# Substitutions in a nanobody directed at a DUF6455 protein

The target is a DUF6455 domain-containing protein from Hyphomicrobiales.

Target sequence: MPNSRLLWATKEELSQRYALMDQMMEAQGVDVLAAIRVDGGLAFIEARAKCRYCQHAGVCRRWLLGDGGRRAADFCPNVAFFRSCPRLDS

Starting nanobody, numbered sequentially along the chain: QVQLVESGGGLVQAGGSLRLSCAASGFTVILYKMYWYRQAPGKEREWVAAIAPRGSKTEYADSVKGRFTISRDNAKNTVYLQMNSLKPEDTAVYYCYVELDRDYWGQGTQVTVSA

Backbone model:
Amino acid sequence: MPNSRLLWATKEELSQRYALMDQMMEAQGVDVLAAIRVDGGLAFIEARAKCRYCQHAGVCRRWLLGDGGRRAADFCPNVAFFRSCPRLDS
Amino acid sequence: QVQLVESGGGLVQAGGSLRLSCAASGFTVILYKMYWYRQAPGKEREWVAAIAPRGSKTEYADSVKGRFTISRDNAKNTVYLQMNSLKPEDTAVYYCYVELDRDYWGQGTQVTVSA
Repeated sequence: MPNSRLLWATKEELSQRYALMDQMMEAQGVDVLAAIRVDGGLAFIEARAKCRYCQHAGVCRRWLLGDGGRRAADFCPNVAFFRSCPRLDS
Repeated sequence: QVQLVESGGGLVQAGGSLRLSCAASGFTVILYKMYWYRQAPGKEREWVAAIAPRGSKTEYADSVKGRFTISRDNAKNTVYLQMNSLKPEDTAVYYCYVELDRDYWGQGTQVTVSA
């Protein structure tokens, strides 16, 4: 179910959500150019939708700053997708 | 092959210091959030420290804040945990951890702090 706040969210707030996804992909070593091609682009579109409606944006921001002992797997709905993508350092 | 190898554990008296190392291979340490965890006998594994991906920002569990320091040497692809003012309650097996295509844990290094 979409968060009712997100139904009224500004373009800026939605853009911040997608920037978090991009930062998470970078922090997971994901080759973004490869990721946007998975399953003809459908997997990336689905991942974007998960971040748009994610209830853990605050935890995600803190995680990216190194705060707390949470793993990405503990909060991020896209970890399985990120792990399936080629890594830049492989 | 991804591998994490911890070393530097041992027996030390309360108030002493130890430095743990986590030598990493198969991935580039600077790119990822790196973690130290520990597990005392009969307890669940608990987070101790983390260092941010692509940066130097560090965070610590309240129980070790001010006494422990996580760092990394990117040229050696190694993460460290400097442990000062050790207490008997710090006794545990210490593990290095990273999230890649799956969870990777080292085999751990035993730290024992005597009263």

All structures and changes in binding described here are computed predictions, not measurements.

1. With histidine in place of Leu31 in CDR1, the variant is predicted to bind more weakly than the starting design, which serves as the template. Leu31 rests against target Asp89, whereas histidine only grazes target Glu26, Ala27 and Asp89. Binder Gly26 and Tyr32 also lose their hydrogen bonds to target Arg87. An aliphatic side chain may seat this loop better than a polar ring.

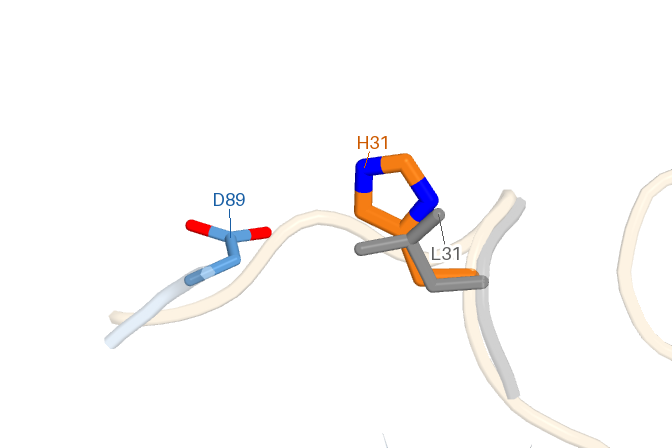
Histidine (orange) in place of Leu31 (gray), beside target Asp89 (blue). In every panel, a dashed line is a polar contact in that particular model; the description keeps to bonds found in a majority of the models.

2. Here glutamine in place of Tyr35 in CDR1 is examined with serine in place of Arg102 in CDR3. Predicted binding is essentially unaffected, and the template stays. Tyr35 hydrogen-bonds to target Trp63 and the Arg70 backbone and lies along the Gly69–Arg71 loop; glutamine instead bonds to the backbone of target Gly69. Position 102 scarcely reaches target Arg83 in either form. A neutral hydrogen-bonding side chain may therefore suffice at 35, although the substitutions are not tested separately.

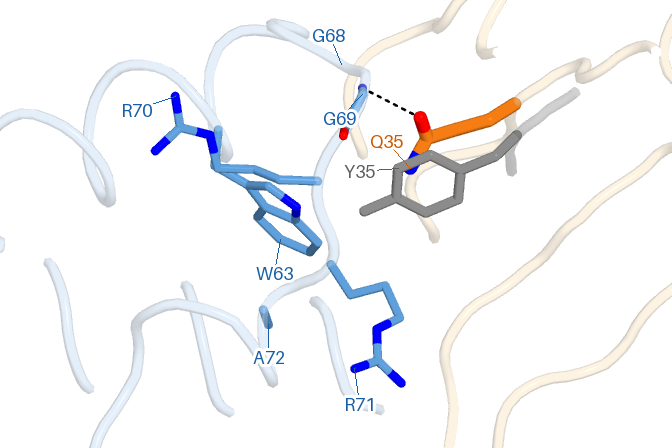
Glutamine in place of Tyr35, with target Trp63 and Gly68 to Ala72.

3. Our model suggests that asparagine in place of Tyr32 in CDR1 greatly hinders recognition of the target. The tyrosine lies against target Gln28, Gly29 and Asp89 and hydrogen-bonds to Arg87 and Asp89. The variant cannot be placed reliably on the target, perhaps because asparagine is too short to reach this surface.

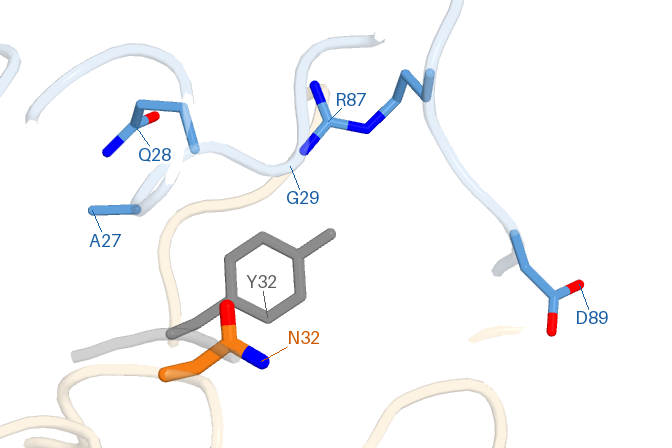
Asparagine in place of Tyr32, with target Gln28, Gly29, Arg87 and Asp89.

4. The binder with phenylalanine in place of Leu100 and tyrosine in place of Asp103, both in CDR3, is predicted to underperform the template by a wide margin. In the template, the Leu100 backbone hydrogen-bonds to target Arg83, and Asp103 forms salt bridges with target Arg71 and Arg83. No dependable complex emerges for this candidate. Removing an acid from between arginines is a plausible cause, but the added bulk at either position could contribute.

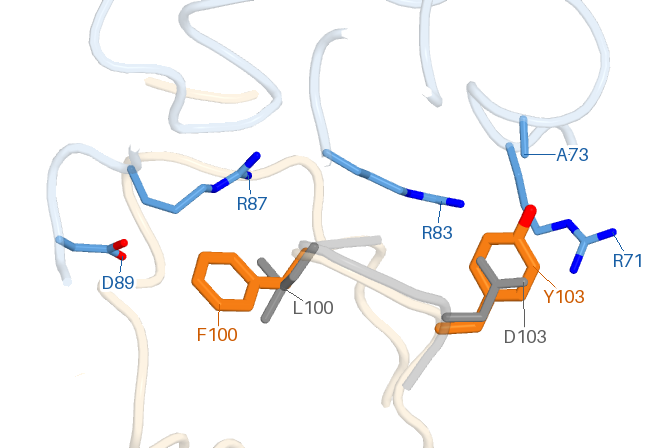
Phenylalanine in place of Leu100 and tyrosine in place of Asp103, with target Arg71, Arg83 and Arg87.

5. Were the binder to take on aspartate in place of Leu100, the expected result would be an improvement in binding. Where leucine offers only a backbone hydrogen bond to target Arg83, aspartate forms a salt bridge with target Arg87. Binder Pro53 and Asp101 gain contact with target Leu64 and Arg87, respectively, while CDR1 gives up hydrogen bonds to Arg87 and some packing against Asp89. A negative charge appears to suit this basic patch enough to outweigh those losses. This candidate becomes the template.

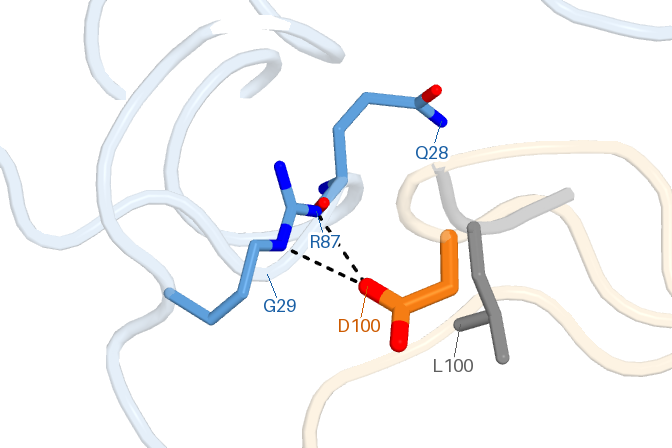
Aspartate in place of Leu100, with target Gln28, Gly29 and Arg87.

6. Set against the new template, the variant with leucine in place of Tyr97 in CDR3 is predicted to bind far more weakly. Tyr97 lies against target Arg71, and with leucine the binder's position becomes uncertain. A flat aromatic ring probably supports the arginine in a way that a shorter, branched side chain cannot.

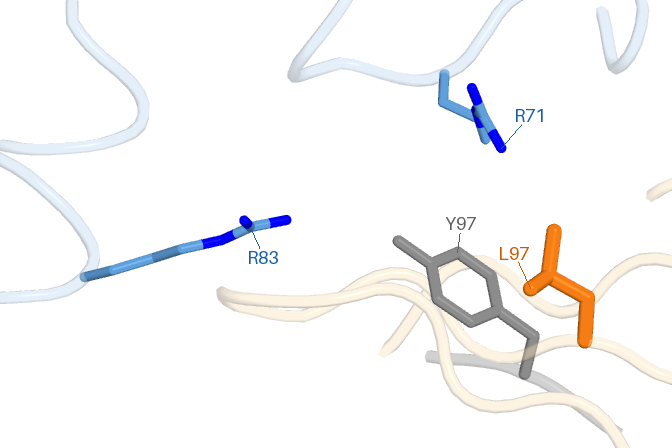
Leucine in place of Tyr97, with target Arg71 and Arg83.

7. Here proline in place of Asp103 is examined. Computed binding is sharply diminished by it. In this template Asp103 pairs with target Arg83, while the variant has no trustworthy bound structure. Proline both removes the charge and constrains the CDR3 backbone, and either effect could be responsible.

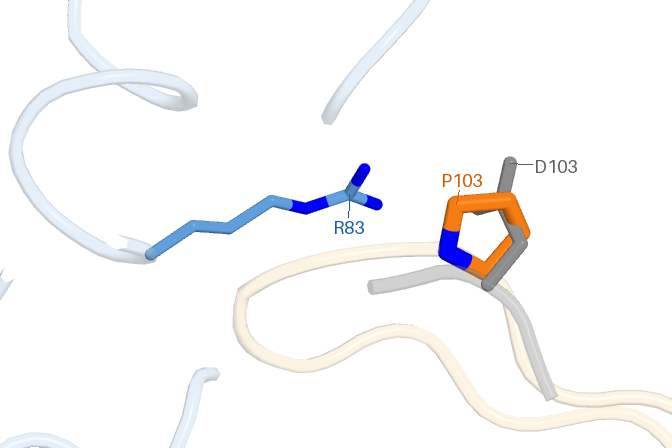
Proline in place of Asp103, overlaid on the template's pose, with target Arg83.

8. Our model suggests that lysine in place of Asp101 in CDR3 strongly hinders recognition. Asp101 sits against target Arg87, and the lysine variant finds no convincing placement. The charge reversal presumably brings repulsion from target Arg87 and nearby Arg83, so charge may matter here even without a salt bridge.

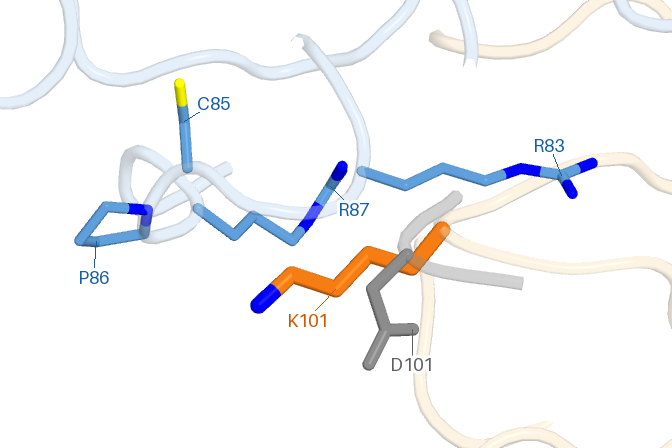
Lysine in place of Asp101, with target Arg83, Cys85, Pro86 and Arg87.

9. The binder with arginine in place of Tyr32 in CDR1 and arginine in place of Lys57 in CDR2 is predicted to outbind the template. Tyr32 by now only leans on target Ala27, Gln28 and Gly29, whereas Arg32 both contacts Ala27 and Gln28 and hydrogen-bonds to their backbone. A long hydrogen-bond donor plausibly suits the carbonyls at the end of this target helix. Binder Glu99 gains contact with target Gln28 but loses its salt bridge to Arg83. Either residue at 57 merely brushes target Leu65, though its share of the gain cannot be separated. Both substitutions pass into the template.

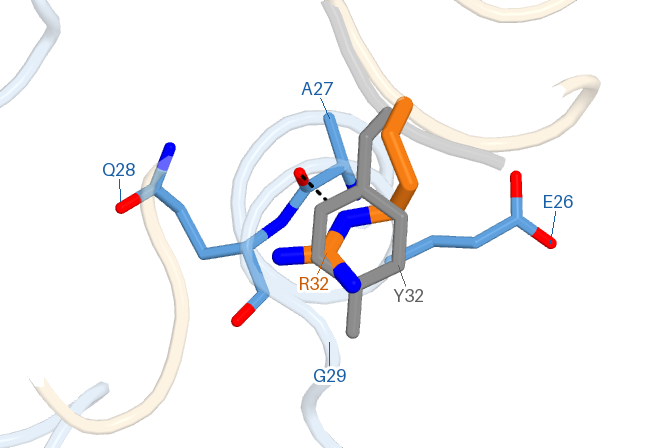
Arginine in place of Tyr32, with target Glu26 to Gly29.

10. Were the binder to take on arginine in place of Tyr35 and arginine in place of Glu99, the predicted result would be a large loss of binding. Glu99, in CDR3, hydrogen-bonds to target Gln28 and the backbone of Ala72 and Ala73, while binder Tyr35 engages target Trp63 and Gly69–Arg71. The variant yields no reliable complex. Both substitutions bring positive charge toward target Arg71, and arginine cannot accept hydrogen bonds as glutamate does, so either could be at fault.

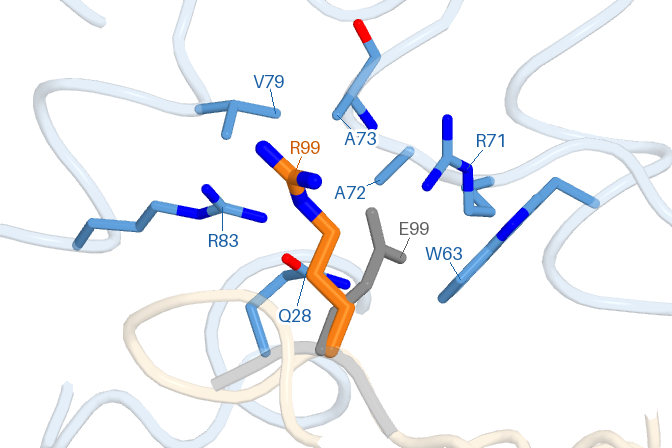
Arginine in place of Glu99, overlaid on the template's pose, with target Gln28, Arg71, Ala72 and Ala73.

11. With arginine in place of Tyr35 and arginine in place of Tyr97, the variant is expected to bind much more weakly than the template. Both tyrosines touch target Arg71, and their replacement leaves the binding mode unresolved. Surrounding that arginine with like charges is probably unfavorable, though the individual effects are unknown.

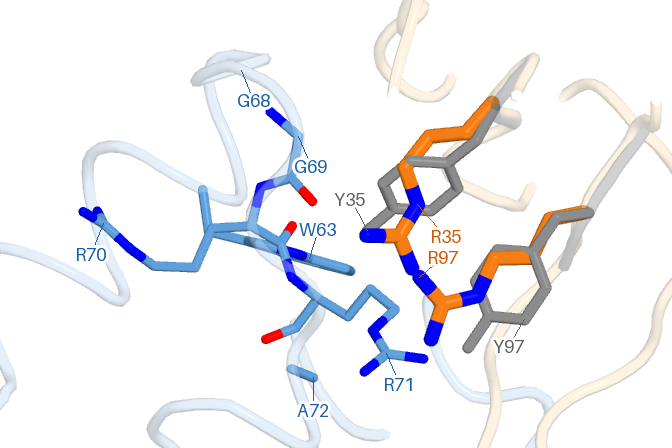
Arginines in place of Tyr35 and Tyr97, overlaid on the template's pose, with target Trp63 and Gly68 to Ala72.

12. Here tyrosine in place of Arg54 in CDR2 is examined with leucine in place of Arg102. Modelled binding is greatly diminished, and no credible arrangement is found. Arg54 forms a salt bridge with target Glu26 that tyrosine cannot reproduce. Since Arg102 hardly meets the target and tolerates serine in candidate 2, the lost bridge is the likelier cause, but an effect of leucine on CDR3 remains possible.

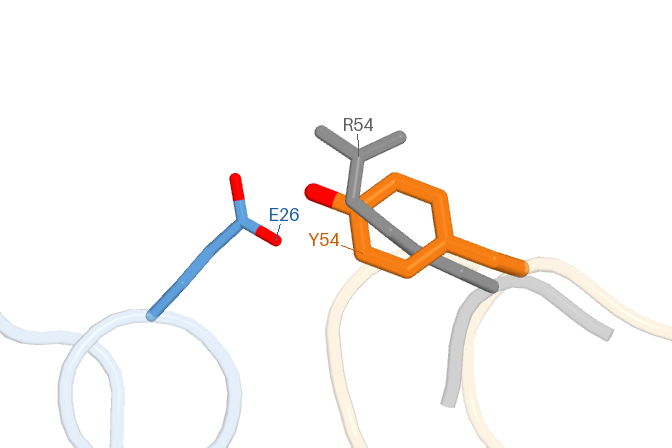
Tyrosine in place of Arg54, overlaid on the template's pose, with target Glu26.

13. Our model suggests that proline in place of Tyr35, together with leucine in place of Tyr97, severely hinders recognition. Neither new residue keeps a stable contact, so the tyrosines' hold on target Trp63 and Gly69–Arg71 disappears. A new salt bridge from binder Arg32 to target Asp89 does not compensate. Leucine at 97 is already damaging alone in candidate 6, and proline may additionally distort its strand.

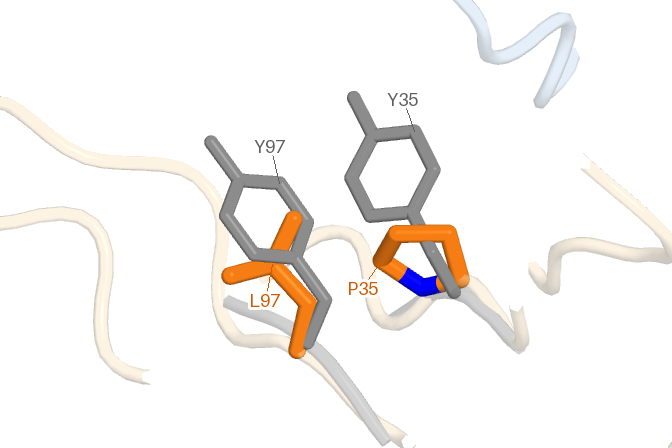
Proline in place of Tyr35 and leucine in place of Tyr97, with the template laid onto the variant's pose.

14. The binder with aspartate in place of Glu99 is predicted to fall far short of the template. Aspartate still touches target Arg71 and bonds to the Ala72 backbone, but it loses Gln28 and Ala73 and engages Trp63 instead. Binder Tyr35 and Asp101 also lose contact with target Arg71 and Arg87, respectively. Because the charge is unchanged, glutamate's extra reach seems to be what this site needs.

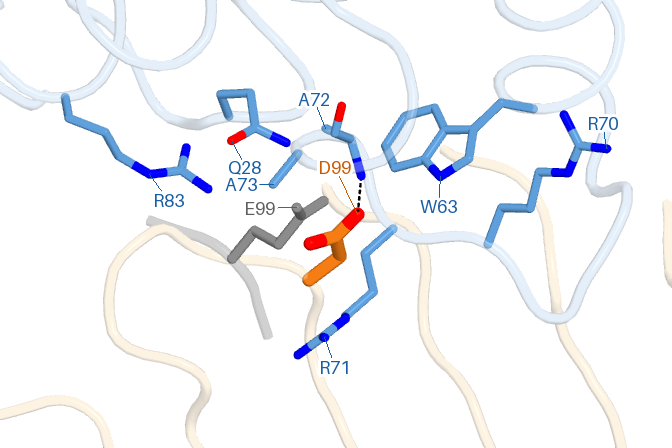
Aspartate in place of Glu99, with target Gln28, Trp63 and Arg70 to Ala73.

15. Were the binder to carry leucine in place of Tyr35 and arginine in place of Tyr97, the computed result would be a steep loss of binding. Leu35 only skims target Gly68 and makes none of the tyrosine's hydrogen bonds. Arg97 sets a positive charge beside target Arg71, where the template offers an aromatic ring. Lost polar contacts and repulsion may both contribute.

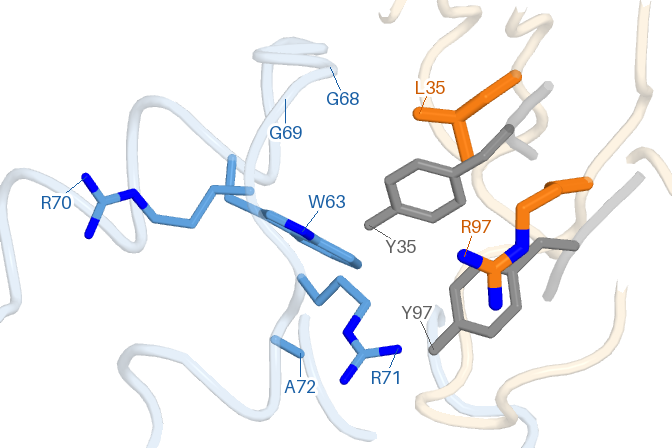
Leucine in place of Tyr35 and arginine in place of Tyr97, with target Trp63 and Gly68 to Ala72.

16. Compared with the template, the variant with lysine in place of Tyr35 and tyrosine in place of Asp100 is predicted to bind far more weakly. Lys35 bonds to the backbone of target Gly68 and Arg70 but abandons Trp63 and Arg71. Tyr100 touches target Arg87 and hydrogen-bonds to Asp89, at the cost of the salt bridge. Both substitutions make the binder more positive opposite an arginine-rich surface, which may outweigh the new contacts.

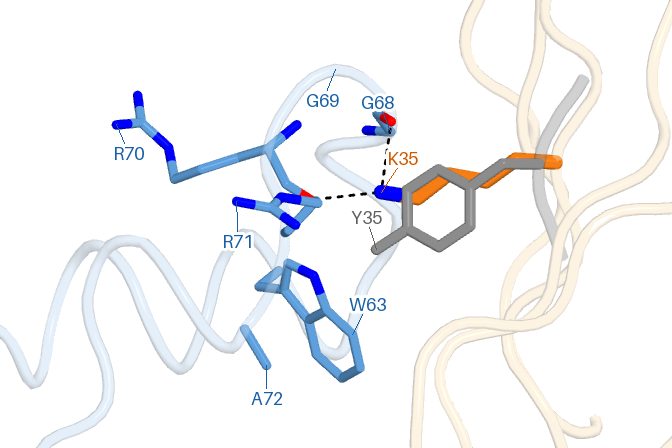
Lysine in place of Tyr35, with target Trp63 and Gly68 to Ala72.

17. Here isoleucine in place of Leu31 is examined. Predicted binding is about the same, and the substitution is not retained. Leu31 now rests on target Glu26, while isoleucine lightly touches target Glu26, Ala27 and Leu88. Taken with candidate 1, this suggests that aliphatic character matters more here than exact shape.

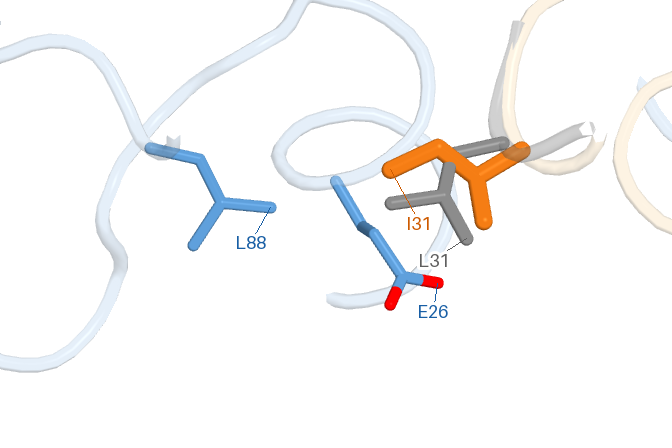
Isoleucine in place of Leu31, with target Glu26 and Leu88.

The best design overall is candidate 9, which carries arginine in place of Tyr32, arginine in place of Lys57 and aspartate in place of Leu100. It is predicted to bind far better than the starting nanobody, and its interface is modelled with confidence.

Final sequence: QVQLVESGGGLVQAGGSLRLSCAASGFTVILRKMYWYRQAPGKEREWVAAIAPRGSRTEYADSVKGRFTISRDNAKNTVYLQMNSLKPEDTAVYYCYVEDDRDYWGQGTQVTVSA

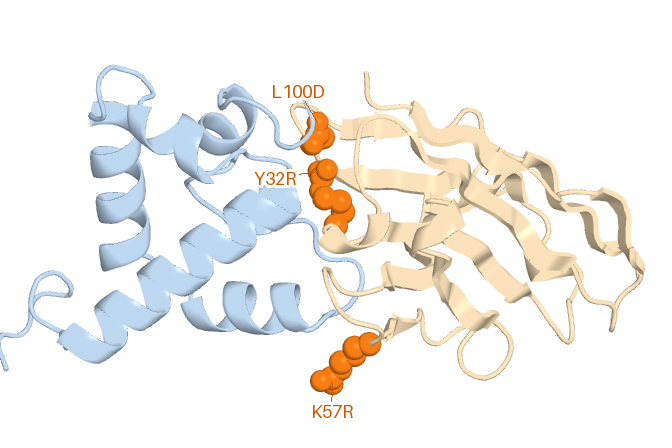
The whole final complex, with the target pale blue, the binder pale orange and the side chains that differ from the start as orange spheres.

Against this target, the predictions favor an acidic CDR3. Binder Asp100 and Asp101 face target Arg87, and binder Asp103 pairs with target Arg83. Position 99 appears to need the full length of glutamate to link target Gln28 with the Ala72–Ala73 backbone. Beside target Arg71, the favored binder residues are an aromatic tyrosine at 97 and a neutral hydrogen-bonding side chain at 35, either tyrosine or possibly glutamine.

Positive charge is favored around target Glu26–Gln28, where binder Arg54 supplies a salt bridge and Arg32 reaches the backbone, although the evidence for both comes from paired substitutions. Binder position 31 accepts leucine or isoleucine, and positions 57 and 102 make little contact. The predictions argue against shortening the side chains at 32 and 99, removing the CDR3 acids or the ring at 97, and placing lysine or arginine opposite the target's arginines.